Q: The target is a bacterial DNA polymerase beta domain-containing protein, with this sequence: MQEREVQQHLKTITDTIVREFQPEKIILFGSWAWGTPGPDSDVDLFVIKETTQSTRGVARDIDGALWGRRVPLDILVYTPTGVKRRLDRGDFFVRDVIQKGKVLYERS

The starting antibody Fv, numbered sequentially along each chain, is: VH: EVQLVESGGGLIQPGGSLRLSCAASGFTISEEFMSWVRQAPGKGLEWVSVIVVNGETYYADSVKGRFTISRDNSKNTLYLQMSSLRAEDTAVYYCARIEFRKFDYWGQGTMVTVSS VL: DIQMTQSPFTLSASVGDRVTITCRASQSDTDLLNWYQQKPGKAPKLLIYAVNKLQSGVPSRFSGSESGTDFTLTISSLQPEDFATYYCQQHDGNTITFGQGTKVEIK

Co-folded model of the target and the binder:
Amino acid sequence: MQEREVQQHLKTITDTIVREFQPEKIILFGSWAWGTPGPDSDVDLFVIKETTQSTRGVARDIDGALWGRRVPLDILVYTPTGVKRRLDRGDFFVRDVIQKGKVLYERS
Amino acid sequence: EVQLVESGGGLIQPGGSLRLSCAASGFTISEEFMSWVRQAPGKGLEWVSVIVVNGETYYADSVKGRFTISRDNSKNTLYLQMSSLRAEDTAVYYCARIEFRKFDYWGQGTMVTVSS
Amino acid sequence: DIQMTQSPFTLSASVGDRVTITCRASQSDTDLLNWYQQKPGKAPKLLIYAVNKLQSGVPSRFSGSESGTDFTLTISSLQPEDFATYYCQQHDGNTITFGQGTKVEIK
Repeated sequence: MQEREVQQHLKTITDTIVREFQPEKIILFGSWAWGTPGPDSDVDLFVIKETTQSTRGVARDIDGALWGRRVPLDILVYTPTGVKRRLDRGDFFVRDVIQKGKVLYERS
Repeated sequence: EVQLVESGGGLIQPGGSLRLSCAASGFTISEEFMSWVRQAPGKGLEWVSVIVVNGETYYADSVKGRFTISRDNSKNTLYLQMSSLRAEDTAVYYCARIEFRKFDYWGQGTMVTVSS
Repeated sequence: DIQMTQSPFTLSASVGDRVTITCRASQSDTDLLNWYQQKPGKAPKLLIYAVNKLQSGVPSRFSGSESGTDFTLTISSLQPEDFATYYCQQHDGNTITFGQGTKVEIK
């Protein structure tokens, strides 16, 4: 998939997530954020959302709301408290996403 | 196509040193988390080390201070420098890529035997 | 640290059986759990990631689920190529942890 098409899909995906789920923040990570994406590279999204529901359930719901997309997509959902807890435990994956990921959306 | 090929395994005496290599193709190793995972004969999988995109390194307690993970981006190659080797380090060592918290590609493994 | 207790260690089954393998986490604040298959003399192969997502190319007879701190891999109808050892795996802070493994053998 060409880079211009992926950027257009990212805008649509971001707008849909914001409209329907009202997250605190959406961060793009992986090869599309900091690398050289190939034609089959996944679009990796880290979604920070305040919720009392299961974050895995929220991730499933976001994926379902984006059904029919033309790009491979993987979604992680963390609460703000969950992010803090992971960072406090030295989670190097969460740290790398926060430090090197591209913020697509942040609630003002 | 993604491929990972380990090399450098062999027989070494306790206290010795050995460097494992993992040649990667089909992707750029500096853009992914890269890891070593080992498996002692007849035993389960044990995570050894990871190097993350920003270059930071992390180790299992059992190898900390003795093993060093590194990469040479110009050769697209991951390394594991092992020193002060012990009998319990005897294992097949796998090179693996981590994406989205999952080990999605693995090499075939290289055997390290630490024995007198 | 989160400990992963995998059960059973060994399971005997026949082709066509429904097979269930469990990983129990020591704490409810677990991260996403993954499942791998390993055949003798081969590297592990990713089957399931993020608890219940199938990796590309993995047959739909494999599924994953969770309940509390219990995570389950299910093979709905065991096939001859499914006799293998299965591992769960999780990211635990600044370390990564595998379960001890479950060997699925022919009954």

A: Every structure and outcome here is a computed prediction, with no experiment to confirm it.

Q: If we make heavy-chain E99R + light-chain D31E + light-chain N52D, do we lose affinity?

A: No, we are predicted to gain it, and this candidate becomes the template. Heavy-chain E99 sat near the target's acidic D42 and D44; arginine removes that repulsion without making a steady contact. Light-chain E31 sheds an unfavorable approach to target D91 and hydrogen-bonds to target T55 instead of Y78. Light-chain position 52, previously idle, forms salt bridges with target R56 and R60. Better charge matching probably explains the gain, though no substitution is isolated.

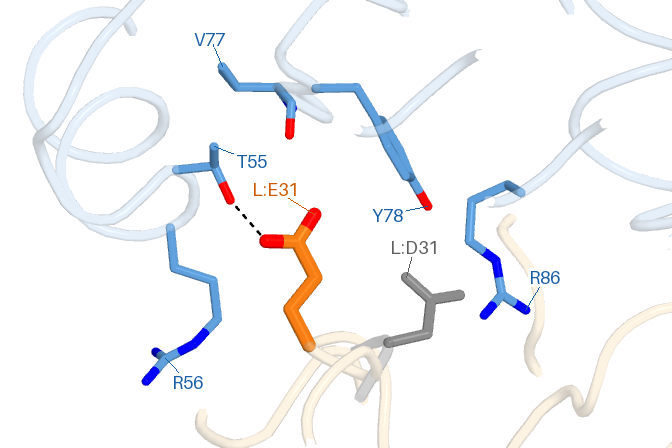
Light-chain D31E near target T55, R56 and Y78, with the old side chain gray, the new one orange and target residues blue. Only one of the repeated predictions is pictured each time, with dashes for its possible hydrogen bonds; the text follows the consensus of the predictions, so the two can differ.

Q: Would heavy-chain V52R + F100H + R101K make the binder better?

A: Probably not; it looks far worse, with no reliable modelled pose. In the template, V52 rests against target F92 and D96, while F100 in CDR-H3 lies against target F29, D44, D74 and L76. Making both polar may spoil that packing, but there are no new contacts to check.

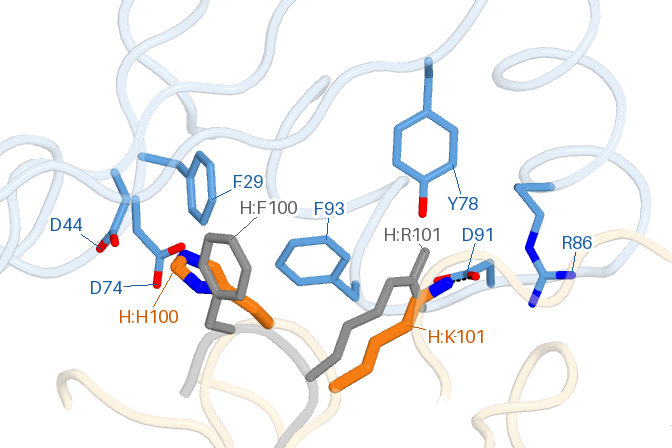
Heavy-chain F100H + R101K with target F29, D74, D91 and F93.

Q: Is heavy-chain R101K + light-chain T30D + light-chain N94T a poorer binder than the template?

A: No, it is predicted to be equivalent, so the template stays. Lysine keeps arginine's bonds to target Y78 and D91 and its packing on F93. Light-chain D30 gains a salt bridge to target R56, and light-chain T94 touches target G90. However, light-chain D52 and K53 each lose a salt bridge, possibly cancelling the gains.

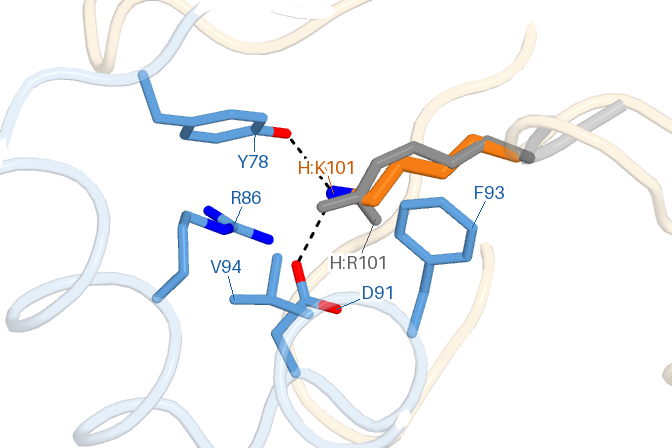
Heavy-chain R101K with target Y78, D91 and F93.

Q: How should heavy-chain F100Y + heavy-chain R101Y + light-chain I96L rank against the template?

A: Below it in predicted binding. Y100 shifts away from target D44, D74 and L76 toward G30, S31 and W34. Y101 reaches target D74 and L76 but gives up the D91 salt bridge, and light-chain L96 loses hold of target F92. The tyrosines appear to reseat CDR-H3 less favorably.

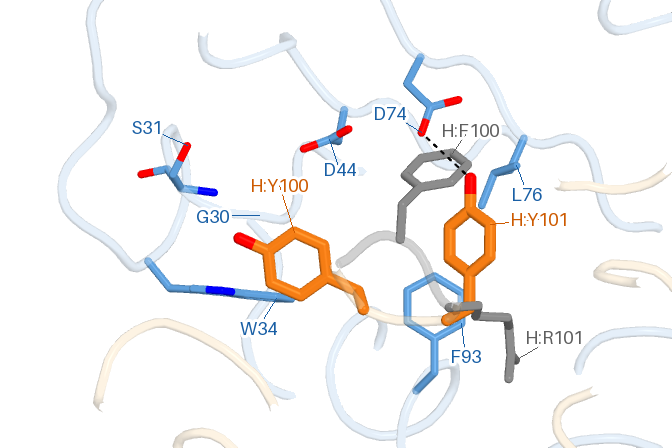
Heavy-chain F100Y + R101Y near target W34, D74 and L76, with the old binder laid onto the new pose.

Q: Is heavy-chain F100K + light-chain V51Y + light-chain G93H a help, a hindrance or neither?

A: A large predicted hindrance. K100 forms salt bridges with target D42, D44 and D74 but abandons F29 and L76, and heavy-chain R101 loses its bridge to target D91. Light-chain Y51 still meets target R56, while H93 adds contacts around target R86. Charge pairing seemingly cannot replace the phenyl ring's packing, perhaps because burying charges costs them their surrounding water.

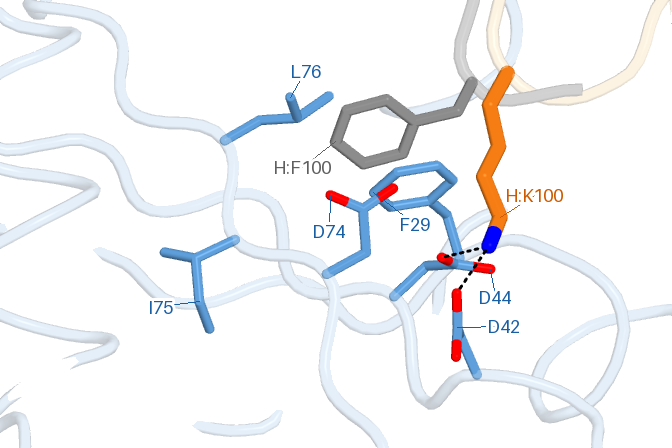
Heavy-chain F100K with target F29, D42, D44 and D74.

Q: Does heavy-chain Y58A + light-chain D52K + light-chain D92E cost affinity?

A: Yes, predicted affinity falls. Light-chain K52 replaces salt bridges to target R56 and R60 with repulsion from R60. Light-chain E92, though still acidic, loses the bridge to target R89. Heavy-chain A58 retains contact with target F92 but cannot hydrogen-bond to R95. Each change weakens contact with a target arginine, plausibly explaining the decline.

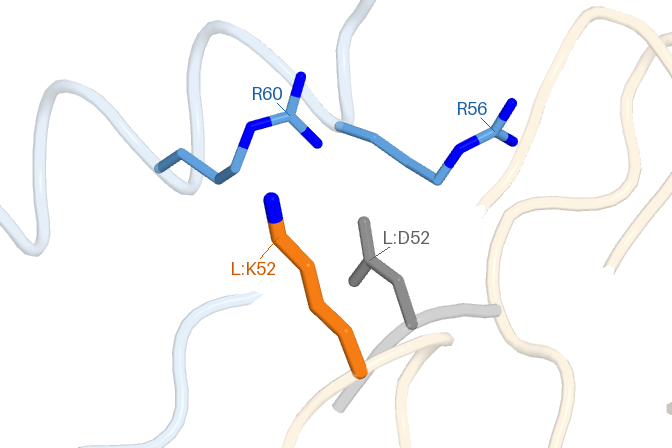
Light-chain D52K with target R56 and R60.

Q: Would heavy-chain E31S + V52R + N54S improve binding?

A: Probably not; the prediction is far worse and yields no trustworthy arrangement. The template's E31 hydrogen-bonds to target W34 and T36, and its N54 to target D96 and Q99. Both candidates carrying V52R lack a dependable pose, hinting that arginine is too large beside target F92, although neither tests it alone.

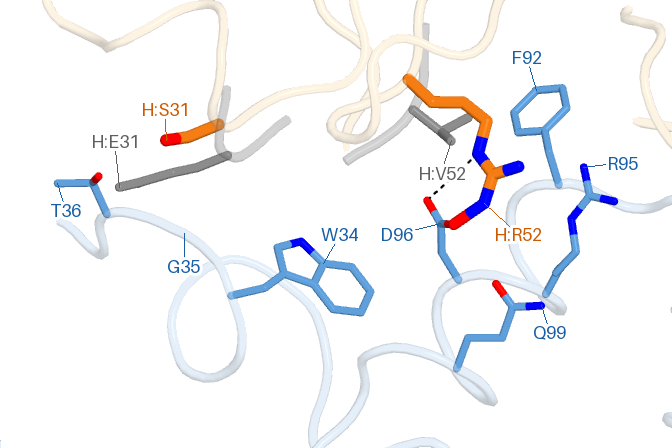
Heavy-chain V52R + E31S with target W34, T36, F92 and D96.

Q: Does heavy-chain Y58R + heavy-chain F100A + light-chain G93L bind more poorly than the template?

A: Yes, much more poorly in the prediction. A100 only grazes target D44 and D74, leaving the ring's site largely empty. R58 brings positive charge beside target R95, where tyrosine offered a hydrogen bond. Light-chain L93 gains packing against target R86 and R89, apparently too little to compensate.

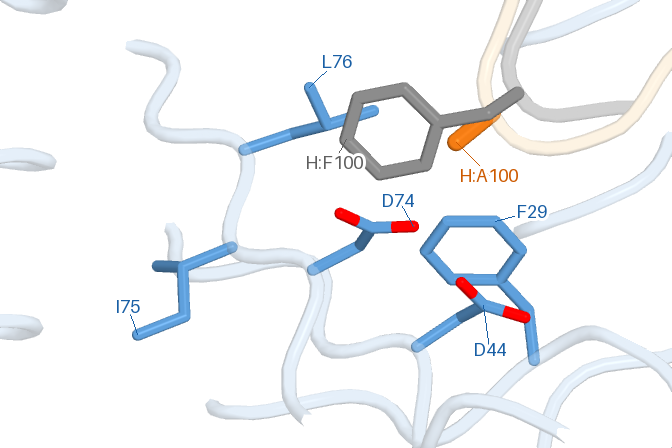
Heavy-chain F100A with target F29, D44, D74 and L76.

Q: Where does heavy-chain N54D + heavy-chain F100A + light-chain I96R rank?

A: Far below the template, with no credible predicted complex. Chemistry offers only guesses: alanine again removes the ring, D54 would put an acid beside target D96, and light-chain R96 would put a charge where isoleucine contacts target F92.

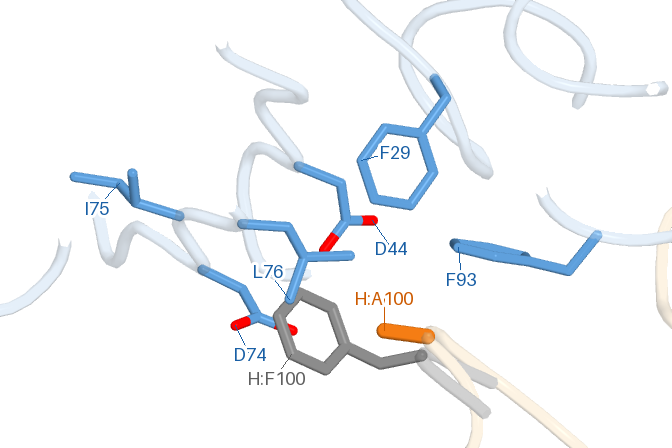
Heavy-chain F100A with target F29, L76 and F93.

Q: What is the verdict on heavy-chain F100H + heavy-chain R101M + light-chain H91Q?

A: A major hindrance to predicted binding. H100 keeps target F29 and hydrogen-bonds to D44, but loses D74 and L76. M101 lies against target F92 and F93 without arginine's polar bonds. Light-chain Q91 hydrogen-bonds to target D91 in place of R86. The smaller, more polar ring at heavy-chain 100 may fill its site poorly.

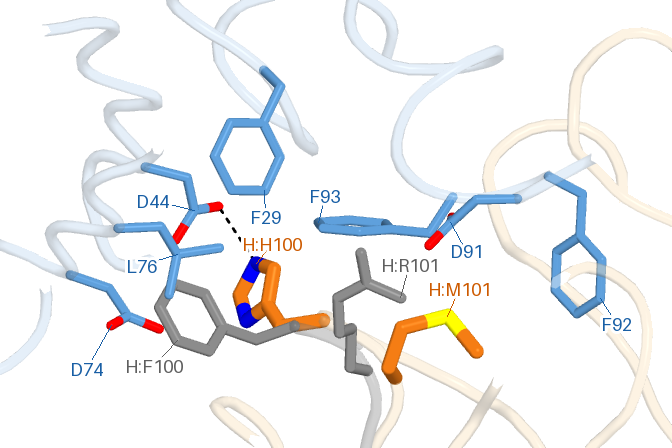
Heavy-chain F100H + R101M with target F29, D44, F92 and F93.

Q: If we make heavy-chain E31Y + F33G + E56M, does affinity drop?

A: Yes, it is predicted to drop sharply. Glycine erases F33's packing against target F92, F93 and D96. Y31 stays beside target W34 but loses the hydrogen bonds to T36, and M56 gives up the salt bridge to target R95. Any of these losses could contribute.

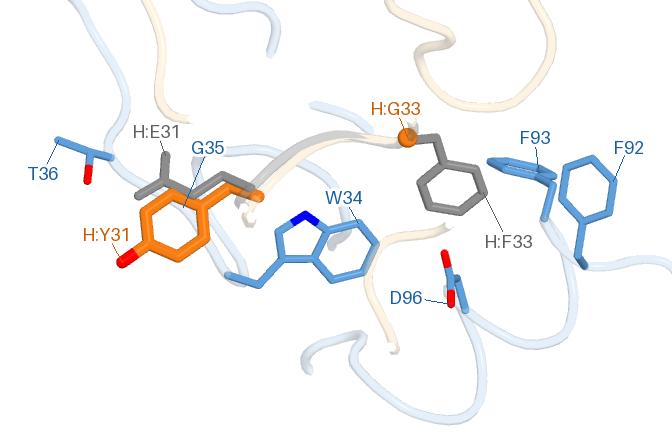
Heavy-chain E31Y + F33G with target W34, T36, F92 and F93.

Q: Would heavy-chain V53S + Y58M + R101L make a better binder?

A: Probably not; predicted binding looks unchanged, and the template stays. S53 trades packing on target W34 for hydrogen bonding with D96 and K100. M58 and L101 keep contact with target F92 and F93 respectively while losing their polar bonds. Those bonds may be dispensable, or offset by gains such as light-chain D29's renewed salt bridge to target R89.

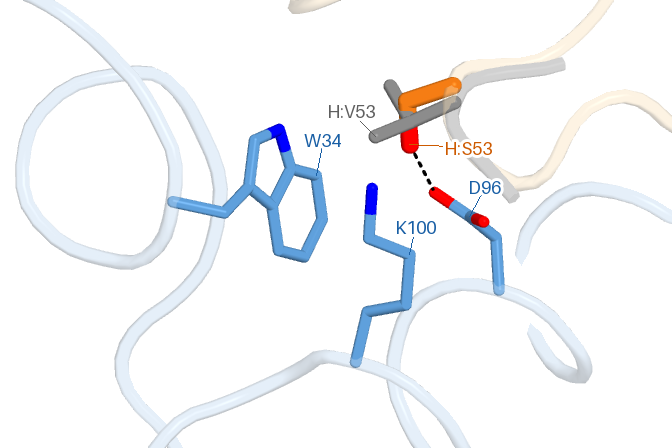
Heavy-chain V53S with target W34, D96 and K100.

Q: Is heavy-chain N54S + light-chain H91Q + light-chain D92Y a poorer binder?

A: No, it is predicted to be better and becomes the template. Heavy-chain S54 keeps hydrogen bonds to target D96 but releases Q99. In CDR-L3, Q91 exchanges contacts with target R86 and F93 for a hydrogen bond to D91. Y92 replaces a salt bridge to target R89 with packing and a hydrogen bond, while light-chain D29 takes over the charge pairing. That fuller engagement of R89 may help. N54S and H91Q also appeared in much poorer candidates, so a group's outcome need not describe each member.

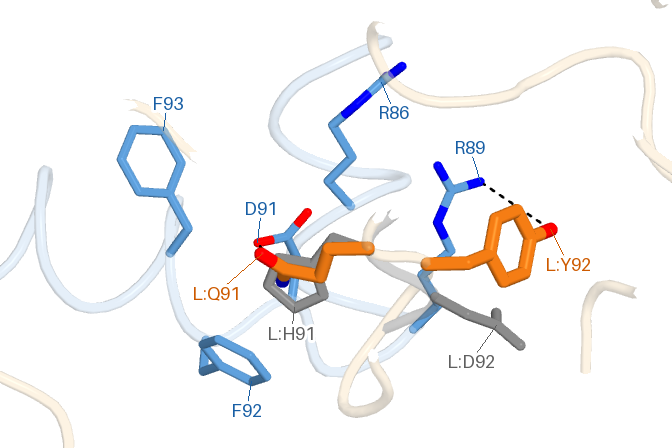
Light-chain H91Q + D92Y with target R86, R89, D91 and F92.

Q: How does heavy-chain S54T + light-chain L32M + light-chain A50S rank against this template?

A: Below it, by prediction. Heavy-chain T54 preserves the bonds to target D96, while light-chain M32 and S50 firm up faint contacts with target L76 and R56. These local changes do not explain the decline. It may arise nearby, where light-chain D29 and E31 lose contacts with target R85, R86 and R89.

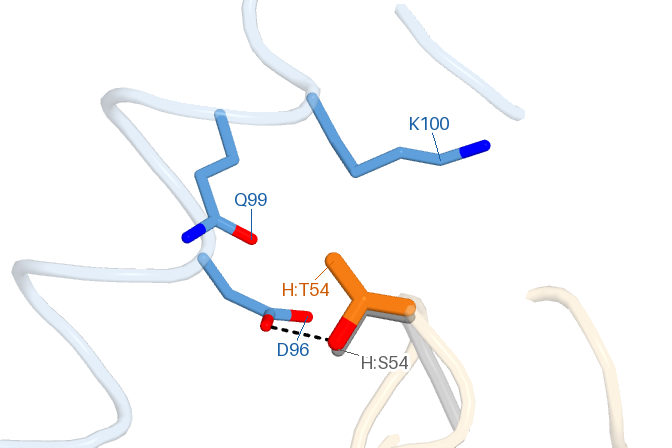
Heavy-chain S54T with target D96, Q99 and K100.

Q: Does heavy-chain F33H + heavy-chain V50I + light-chain I96F help or hinder?

A: It hinders predicted binding greatly. H33 hydrogen-bonds to target D96 but loses F93. The enlarged heavy-chain I50 and light-chain F96 both still meet target F92, and heavy-chain E31 loses contacts along target W34 to T36. Crowding around F92 may shift the antibody, or the lost phenylalanine may matter more.

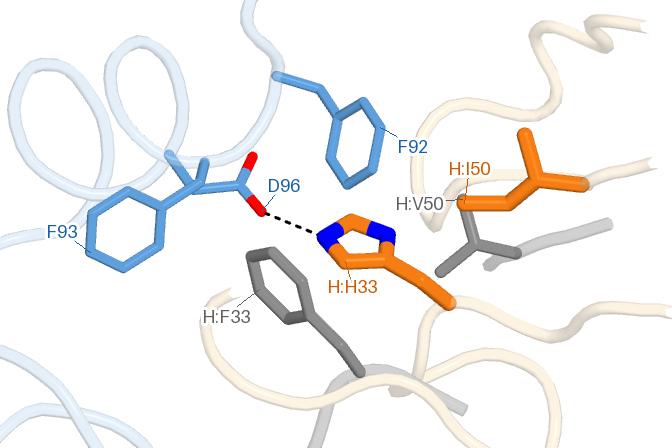
Heavy-chain F33H + V50I with target F92, F93 and D96.

Q: With heavy-chain F100W + heavy-chain R101V + light-chain V51D, do we lose affinity?

A: Yes, predicted affinity falls. W100 keeps most of phenylalanine's contacts, exchanging target I75 for F93. V101 retains target F93 but loses Y78 and D91. Light-chain D51 gains a salt bridge to target R56 just as neighboring D52 loses its own. Leucine was tolerated at heavy-chain 101, so lost charge alone is a doubtful explanation; the bulkier ring or shorter valine may fit less well.

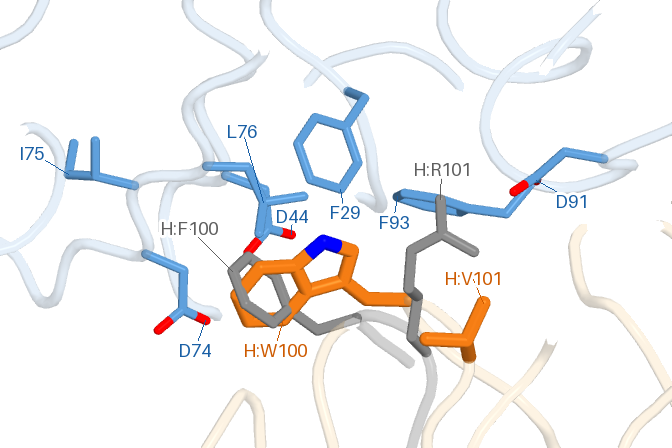
Heavy-chain F100W + R101V with target F29, L76, D91 and F93.

Q: Which design is best overall?

A: The one carrying heavy-chain N54S + E99R and light-chain D31E + N52D + H91Q + D92Y. It has a confidently modelled interface and far better predicted binding than the start. Its sequence is: VH: EVQLVESGGGLIQPGGSLRLSCAASGFTISEEFMSWVRQAPGKGLEWVSVIVVSGETYYADSVKGRFTISRDNSKNTLYLQMSSLRAEDTAVYYCARIRFRKFDYWGQGTMVTVSS VL: DIQMTQSPFTLSASVGDRVTITCRASQSDTELLNWYQQKPGKAPKLLIYAVDKLQSGVPSRFSGSESGTDFTLTISSLQPEDFATYYCQQQYGNTITFGQGTKVEIK

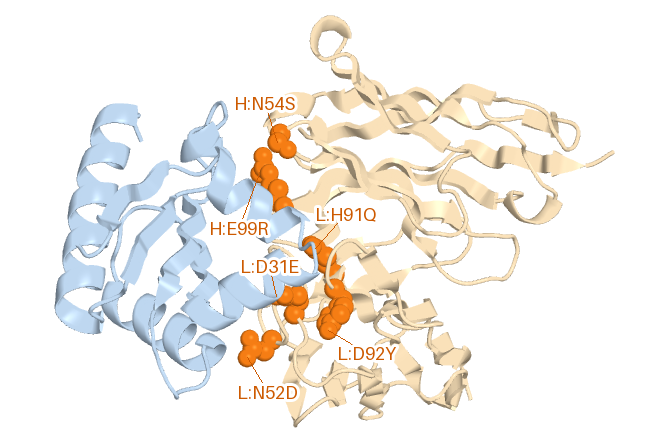
The final complex, with the target pale blue, the binder pale orange and side chains that differ from the start as orange spheres.

Q: What does this target want from a binder?

A: The predictions favor a hydrophobic center with matched charges around it, though the substitutions all come in groups. Phenylalanine suits heavy-chain 100, against target F29 and L76, and heavy-chain 33, against target F92 and F93. Every candidate replacing either ranks lower. Modest aliphatic side chains at heavy-chain 50 and 52 and light-chain 96 complete the packing around target F92. Heavy-chain 101 is more permissive, with arginine, lysine or leucine all reaching target F93.

At the edges, the predictions favor acids at light-chain 29, 31 and 52 facing the target's arginines, glutamine at light-chain 91 beside target D91, and tyrosine at light-chain 92 against target R89. On the heavy chain, they favor keeping E31 by target T36, E56 by target R95, and a small hydrogen-bonding residue at 54 by target D96.

They argue against crowding target F92, trading aromatic packing for salt bridges, and placing acids near target D42 and D44 or positive charges near target R60 and R95.